The starting design was a nanobody that sat against a helix near the end of its target, protein SCO1/2 from Thiohalomonas denitrificans.

Target sequence: MRTALATFLVLLTGVGMLWTATDGARAFTTEGARRLDIRESPRPVPALILQDHTGSRFGLERFRGSWVVLDFIYTRCADLCITAGNTLSEIRDGLPDKRLGRDVSLLSISFDPTHDQLPQLEYYARRYRAHADHWSIARTSEPDRLPALLDTFGVTVIPDGWGGYEHNAAMYVIDPGGRLVAIFDYDDPSAVLVFLEGRP

Starting nanobody: QVQLAESGGGLVQPGGSLRLSCSASGGIDDSYYMGWYRQAPGKQRELVASISGGSSKYTNYADSVKGRFTISRDNVEKRVYLEMNNLKPEDTAVYYCNARRLASDYWGQGTQVTVSS

Here is the predicted structure of the unmutated complex.
Amino acid sequence: MRTALATFLVLLTGVGMLWTATDGARAFTTEGARRLDIRESPRPVPALILQDHTGSRFGLERFRGSWVVLDFIYTRCADLCITAGNTLSEIRDGLPDKRLGRDVSLLSISFDPTHDQLPQLEYYARRYRAHADHWSIARTSEPDRLPALLDTFGVTVIPDGWGGYEHNAAMYVIDPGGRLVAIFDYDDPSAVLVFLEGRP
Amino acid sequence: QVQLAESGGGLVQPGGSLRLSCSASGGIDDSYYMGWYRQAPGKQRELVASISGGSSKYTNYADSVKGRFTISRDNVEKRVYLEMNNLKPEDTAVYYCNARRLASDYWGQGTQVTVSS
């Protein structure tokens, strides 16, 4: 009886410690572990030259001093990117005017720069009414540097055999210092808005 | 038309605890994010805590209340709660429930919390 009780108490203690150490078991999932890692160890975002849907060219450093809410897209994406584009539209519409295009910017970066040229980016921008003063739809002219960017964000892109891609869609937050600091579900604009509230 | 009603305020001694509740009517769902704000006499209304509507229920706290206050929500009962522990005199304020979706912004009438010996 005492041995069985002691064994049970040790197991309960171990489960309890694991639960608190893994943030209520969220760290056990691959996605949960990725998000915990970013929260605990923000990652510097590597330099990349972009061209947005207006044809304007700039480096990612232009966003220093601002929060950036970012997603990765390709313009032929159907259901997943429709949801993600709607999420960024809701974040845009939920931000106070004093913040949008001031200290918070939206950015969508294509991971398919070969197919996503300016006409495709401009079409995507029209679909979501993305104006470049607060929401850039962009590609890179440096495709060799794109894998390093995707790796920093933990993004995996796999061709689906039908001209499209599978990827782990999410909303990413870059702080004013240029570091990836948070990852949210691609269909949860309120979590991003709650995160930004109170962070000037 | 969302309507919010706060309850649970009162007088408490320093170090004490209170639980604020906010009942919501008029179609609150997962698309709303909700929060608690407070306003002390002569001061501006400030964020205390907020919580997202999605399954993650992501939370945000003012630095002054981190570790002492806990926000939670019940989407079935359409309520949001603020558990306030280790209360201090500087927590004395009128506490307001807030709900937001897109450009829409709804407020309750407020509940007084007074922390005094």
């Amino acid at each position: 009886m005492r041995t069985a009780l002691a064994t049970f108490l040790v197991l309960l203690t171990g489960v309890g410690m694991l639960w608190t150490a893994t943030d209520g078991a969220r760290a056990f999932t691959t996605e949960g572990a990725r998000r915990l890692d970013i929260r605990e160890s923000p990652r510097p975002v590597p330099a990349l030259i972009l061209q947005d849907h207006t044809g304007s060219r700039f480096g990612l450093e232009r966003f220093r001093g601002s929060w950036v809410v970012l997603d990765f897209i390709y313009t032929r994406c159907a259901d997943l990117c429709i949801t993600a584009g709607n999420t960024l539209s809701e974040i845009r519409d939920g931000l106070p005017d004093k913040r949008l295009g001031r200290d918070v910017s939206l950015l969508s970066i294509s991971f398919d720069p070969t197919h996503d040229q300016l006409p495709q980016l401009e079409y995507y921008a029209r679909r979501y009414r993305a104006h470049a003063d607060h929401w850039s739809i962009a590609r890179t002219s440096e495709p060799d540097r794109l894998p390093a960017l995707l790796d920093t964000f933990g993004v995996t892109v796999i061709p689906d055999g039908w001209g499209g891609y599978e990827h782990n869609a999410a909303m990413y937050v870059i702080d004013p210092g240029g570091r990836l600091v948070a990852i949210f579900d691609y269909d949860d604009p309120s979590a991003v808005l709650v995160f930004l509230e109170g962070r000037p | 038309q969302v309507q919010l009603a706060e309850s649970g305020g009162g007088l408490v001694q320093p170090g004490g605890s209170l639980r604020l509740s906010c009942s919501a009517s008029g179609g609150i769902d997962d698309s709303y994010y909700m929060g608690w704000y407070r306003q002390a006499p002569g001061k501006q209304r400030e964020l205390v805590a907020s919580i997202s509507g999605g399954s993650s229920k992501y939370t945000n706290y003012a630095d002054s209340v981190k570790g002492r206050f806990t926000i939670s929500r019940d989407n079935v009962e359409k309520r949001v709660y603020l558990e306030m522990n280790n209360l201090k005199p500087e927590d004395t304020a009128v506490y307001y429930c807030n709900a937001r979706r897109l450009a829409s912004d709804y407020w309750g009438q407020g509940t007084q919390v007074t922390v005094s010996s």

Every structure and outcome here came from computational prediction, and none from an experiment. Residues are numbered sequentially along each chain, without an antibody numbering scheme.

The binder's Tyr33, in CDR1, lay across the target's Ser190, Leu193 and Val194. From CDR2, Ser52 and Gly53 met target Ser190, Ser56 hydrogen-bonded to Asp188, and Tyr58 covered a hydrophobic patch of Phe184, Ala191, Val194 and Phe195. Binder Tyr37, Leu47, Ser50, Asn60 and Arg100 surrounded the target's Glu197, while Leu102, in CDR3, rested against its Glu90.

The first variant, Y33S, made predicted binding stronger. The serine only grazed target Ser190 and Val194, and binder Ser50 lost its hydrogen bond to Glu197, but binder Ser52 now reached Val194. Removing the ring may have let CDR2 settle against the helix. This became the running best.

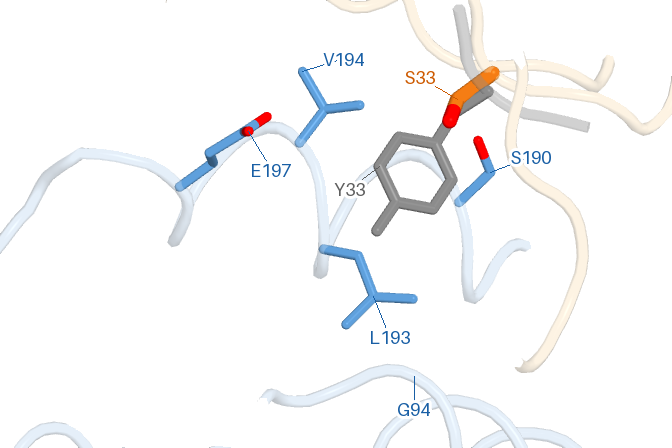
Y33S near target Ser190, Leu193 and Val194, with the old side chain gray, the new one orange and target residues blue. These views use one predicted model apiece and draw its polar contacts as dashes; only those that persist from model to model count as bonds in the text.

With S33W/R100H, predicted affinity fell sharply, and the nanobody could no longer be placed reliably. Tryptophan may have crowded the helix, while the mostly neutral histidine would poorly replace Arg100's salt bridge to target Glu197. Either could have been responsible.

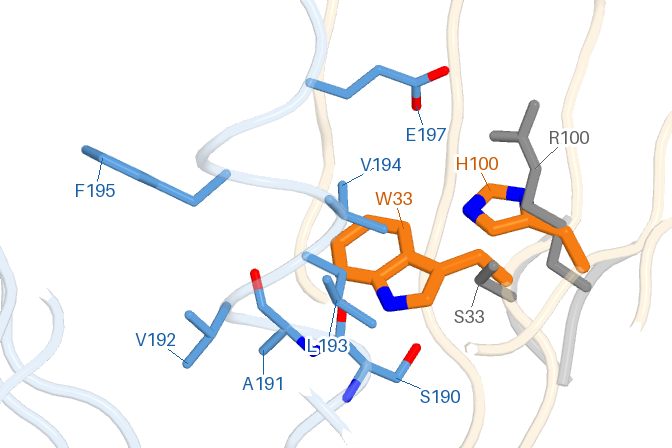
S33W/R100H laid onto the earlier pose, near target Ser190, Leu193, Val194 and Glu197.

S33L weakened predicted binding. Leucine lay against target Leu193 and Val194, and Ser50 regained its bond to Glu197, but the binder's Ser52 and Asn60 lost their holds on Val194. As with tyrosine, bulk here seemed to cost contacts nearby, and Ser33 stayed.

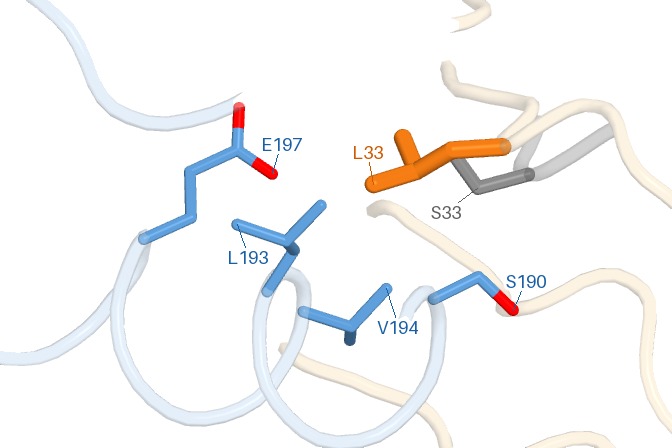
S33L beside target Ser190, Leu193, Val194 and Glu197.

Predicted binding was far weaker for S56D/Y58S, which had no dependable docking position. Aspartate put a negative charge where Ser56 had bonded to target Asp188. Serine at 58 removed the ring that had covered the hydrophobic patch and touched target Arg39, plausibly a serious loss, though the edits were not separated.

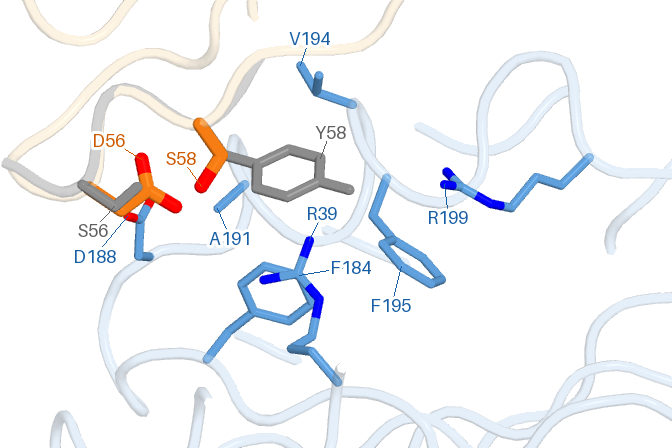
S56D/Y58S laid onto the earlier pose, near target Phe184, Asp188, Ala191 and Val194.

S50Y brought a large drop in predicted affinity and left the binding mode uncertain. The CDR2 serine had only brushed target Val194 and Glu197, and the space there was probably too tight for an aromatic ring.

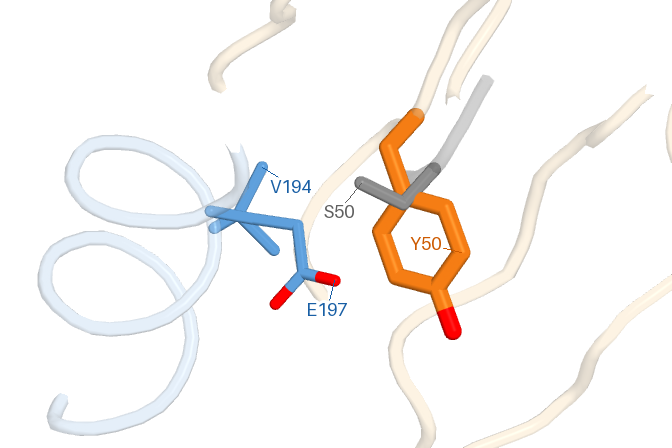
S50Y with target Val194 and Glu197.

For S52L/Y58D/R100H, predicted binding was much weaker, with no trustworthy placement. The edits enlarged a serine lying close against the helix, put a charge on the hydrophobic patch and removed the arginine paired with target Glu197. None could be blamed alone, and the running best still carried only Y33S.

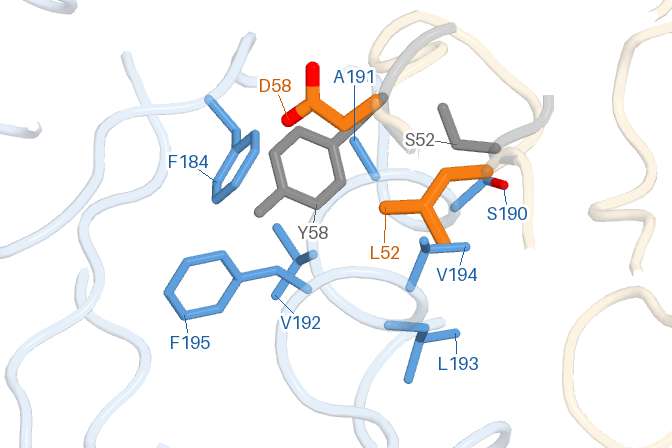
S52L and Y58D laid onto the earlier pose, near target Phe184, Ser190, Ala191 and Val194.

S33L/S50L/L102G increased predicted affinity, and all three edits were carried forward. Leu33 spanned target Ser190, Leu193 and Val194, and Leu50 fitted against Val194 and Glu197. Gly102 gave up leucine's firmer contact with Glu90 for light ones with Glu90, Asp93 and Gly94. Binder Tyr37 and Leu47 let go of Glu197, and Ser52 of Val194. Since S33L alone had been unfavorable, the gain presumably came from the other edits or the combination.

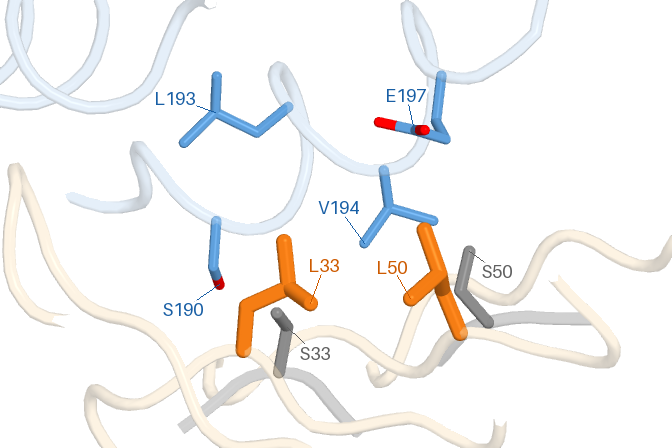
S33L and S50L along target Ser190, Leu193, Val194 and Glu197.

Next came T59I/G102H/A103N, whose predicted binding was far weaker and whose placement was unresolved. Binder Thr59 had skimmed target Val194, while Gly102 and Ala103 lay near Asp93. Larger CDR3 side chains may have crowded the target there, though the isoleucine could also have contributed.

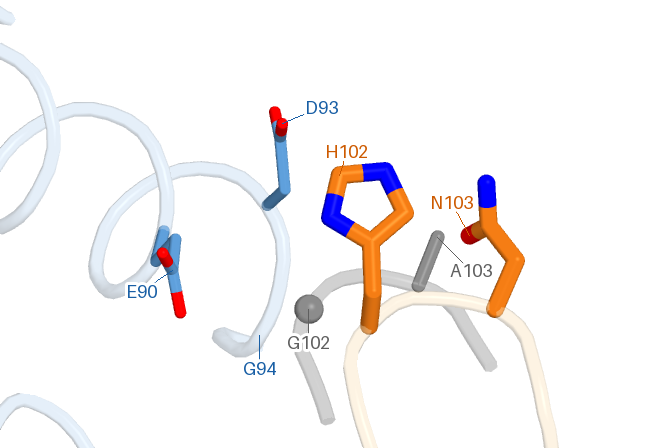
G102H and A103N near target Glu90, Asp93 and Gly94.

Predicted affinity decreased with D30T/L50S/R101Q. Thr30 made a faint new contact with target Ser190, Ser50 traded leucine's packing for a hydrogen bond to Glu197, and neutral Gln101 could not keep arginine's salt bridge to Glu90. The binder's Ser56, Tyr58 and Asn60 also lost contacts, suggesting a broader loosening. The variant was set aside.

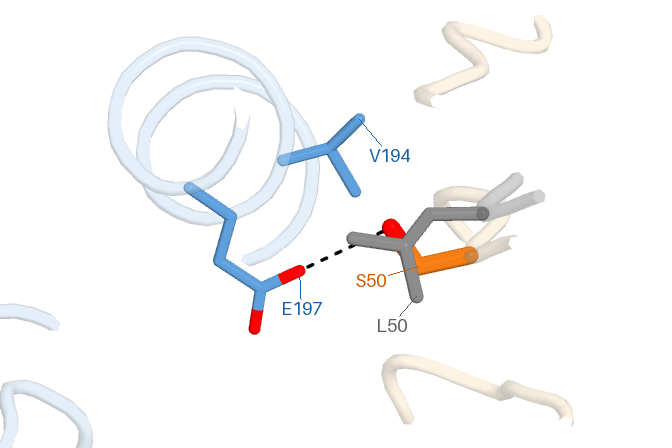
L50S beside target Val194 and Glu197.

S52G/R101Q lowered predicted affinity steeply. Ser52 had nestled against target Ser190 and Ala191, whereas glycine only skimmed the helix, and Gln101 had no lasting contact in place of the Glu90 salt bridge. Both the snug fit and the charge pair may have mattered.

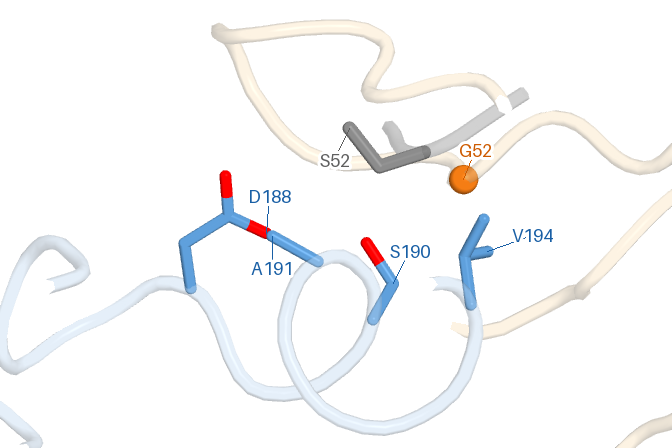
S52G near target Asp188, Ser190, Ala191 and Val194.

With S56E, predicted binding grew stronger, giving a new running best. Glutamate lost the serine's hydrogen bond to target Asp188 and stayed only lightly in touch with it. Binder Leu47 and Asn60 gained packing against Glu197, while Leu33 lost Val194, Tyr58 lost Phe195, and Arg100 lost its salt bridge. These contacts did not readily explain the gain.

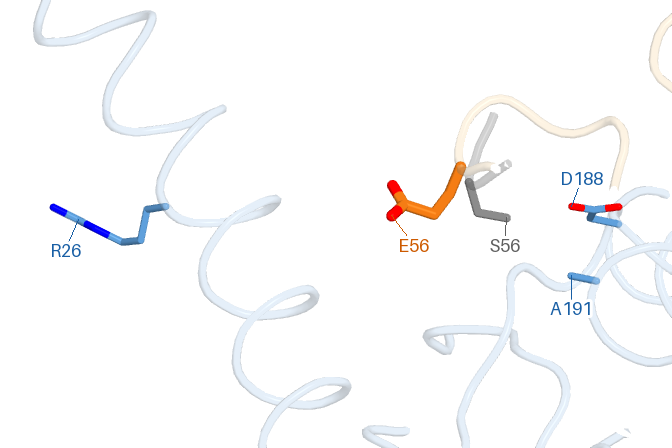
S56E with target Arg26, Asp188 and Ala191.

G53L/S55R gave weaker predicted binding and was not kept. Arg55 formed salt bridges with target Asp185 and Asp187, but Leu53 lost glycine's backbone hydrogen bond to Ser190. Binder Ser52 also slipped off Ala191, and Asn60 lost its packing against Glu197. The new charge pairs apparently could not offset a poorer CDR2 fit.

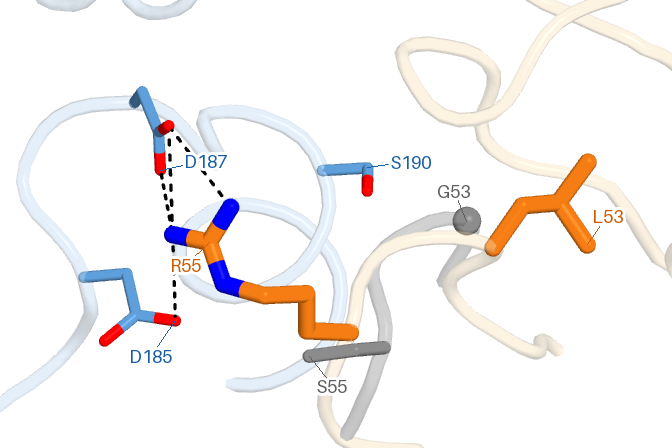
G53L/S55R near target Asp185, Asp187 and Ser190.

Predicted affinity dropped a long way with G102L. The restored leucine pressed against target Glu90 but lacked glycine's light contacts with Asp93 and Gly94. This single edit suggested that CDR3 benefited from glycine's small size or flexibility, and that L102G had helped earlier.

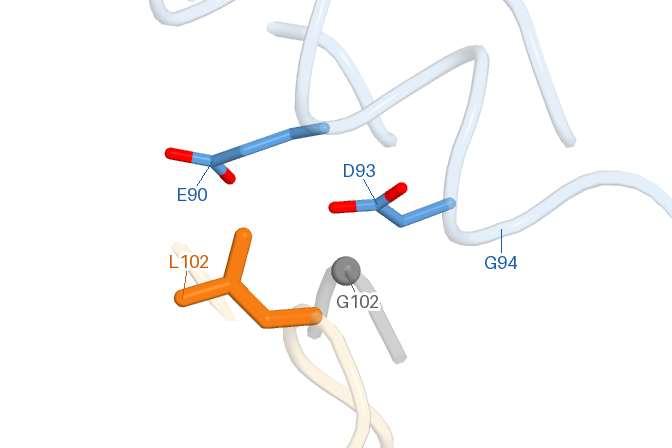
G102L beside target Glu90, Asp93 and Gly94.

L50Y left predicted binding much weaker, with no convincing arrangement of the complex. Leucine had fitted against target Glu197. Tyrosine had now been unfavorable here in two backgrounds, which pointed to a size limit.

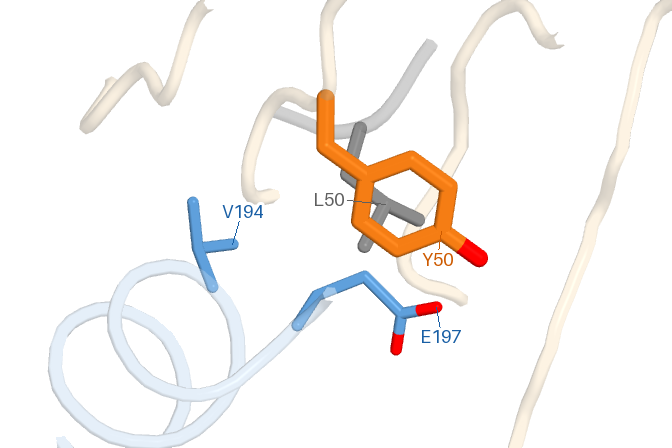
L50Y with target Val194 and Glu197.

R101S decreased predicted affinity. Arginine had both lain against target Glu90 and formed a salt bridge with it, while the short, neutral serine scarcely reached it. This isolated the value of Arg101, which was retained.

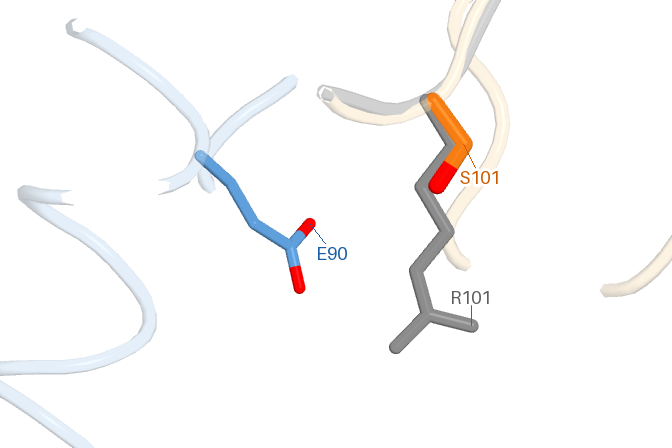
R101S facing target Glu90.

Predicted binding was essentially unchanged by D30S. Neither side chain at this CDR1 position held a steady contact with the target, and the running best kept its aspartate.

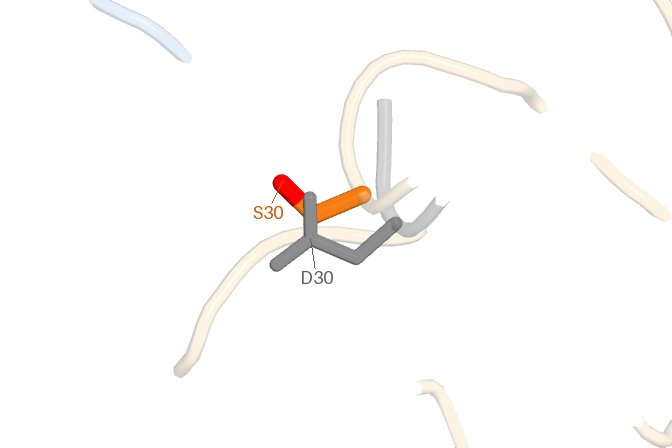
D30S, with no target residue close enough to be drawn.

S31R/E56P strengthened predicted binding and became the running best. Ser31, in CDR1, had only grazed target Ser190. Arg31 formed a salt bridge with Glu90, hydrogen-bonded to Thr87 and the backbone of Asp187, and lay against Pro189. Pro56, like glutamate, stayed at the edge of Asp188. The arginine's network was the likelier cause, although proline may have helped by stiffening CDR2 or removing a negative charge.

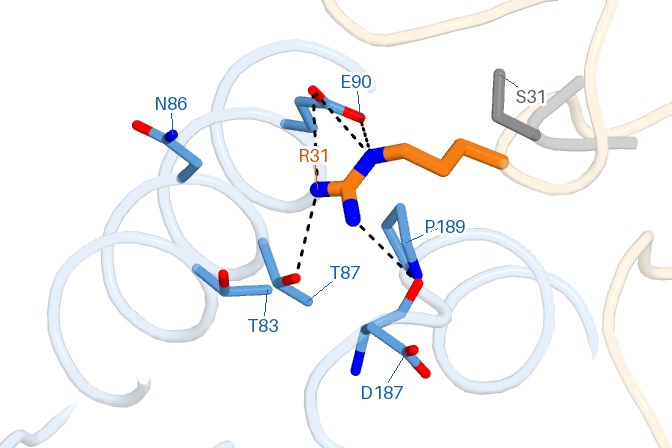
S31R among target Asn86, Thr87, Glu90, Asp187 and Pro189.

For L50V/S52D/R101F, predicted affinity was far lower, and no reliable complex emerged. Valine shortened the side chain against target Glu197, aspartate brought a charge close to Ser190 and Ala191, and phenylalanine removed the partner of Glu90. Their separate costs could not be distinguished.

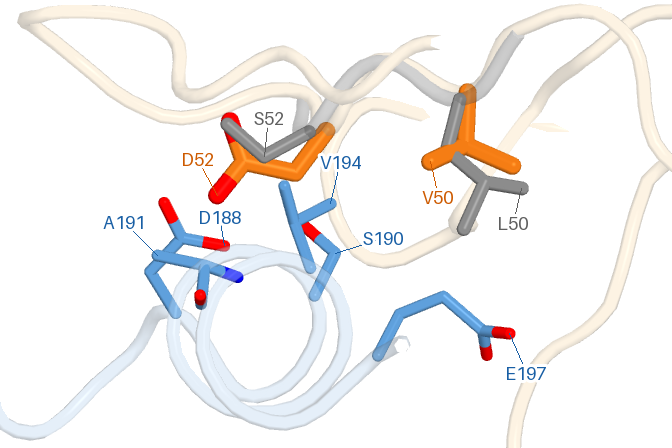
L50V and S52D laid onto the earlier pose, near target Ser190, Ala191, Val194 and Glu197.

The best design overall therefore carried S31R/Y33L/S50L/S56P/L102G relative to the start. Its interface was modelled with confidence, and its predicted binding was far stronger than that of the starting nanobody.

Final nanobody: QVQLAESGGGLVQPGGSLRLSCSASGGIDDRYLMGWYRQAPGKQRELVALISGGSPKYTNYADSVKGRFTISRDNVEKRVYLEMNNLKPEDTAVYYCNARRGASDYWGQGTQVTVSS

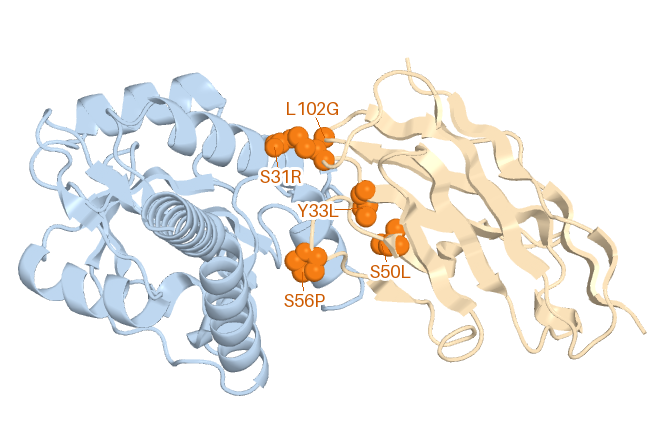
The whole final complex, with the target pale blue, the binder pale orange and side chains that differ from the start as orange spheres.

For this target, the predictions favored a close fit along the helix from Ser190 to Val194, with positive charge directed at Glu90. Binder Arg31 and Arg101 supplied that charge. Tyr58 gave aromatic cover to target Phe184, Ala191 and Val194, and Leu47, Leu50 and Asn60 held Glu197. The small Ser52, Gly53 and Gly54 kept CDR2 close, with the glycine backbones bonding to target Ser190 and Asp188. Glycine was preferred at binder position 102, whereas leucine suited position 33 only in combination with other edits, and position 56 did not need its hydrogen bond.

The predictions disfavored tyrosine at 50, leucine at 102 and loss of Arg101. Replacing Ser52, Gly53 or Tyr58 also looked risky, though each was tested only alongside other edits. Added salt bridges accompanied a predicted gain when the fit along the helix survived, but not when it was disturbed.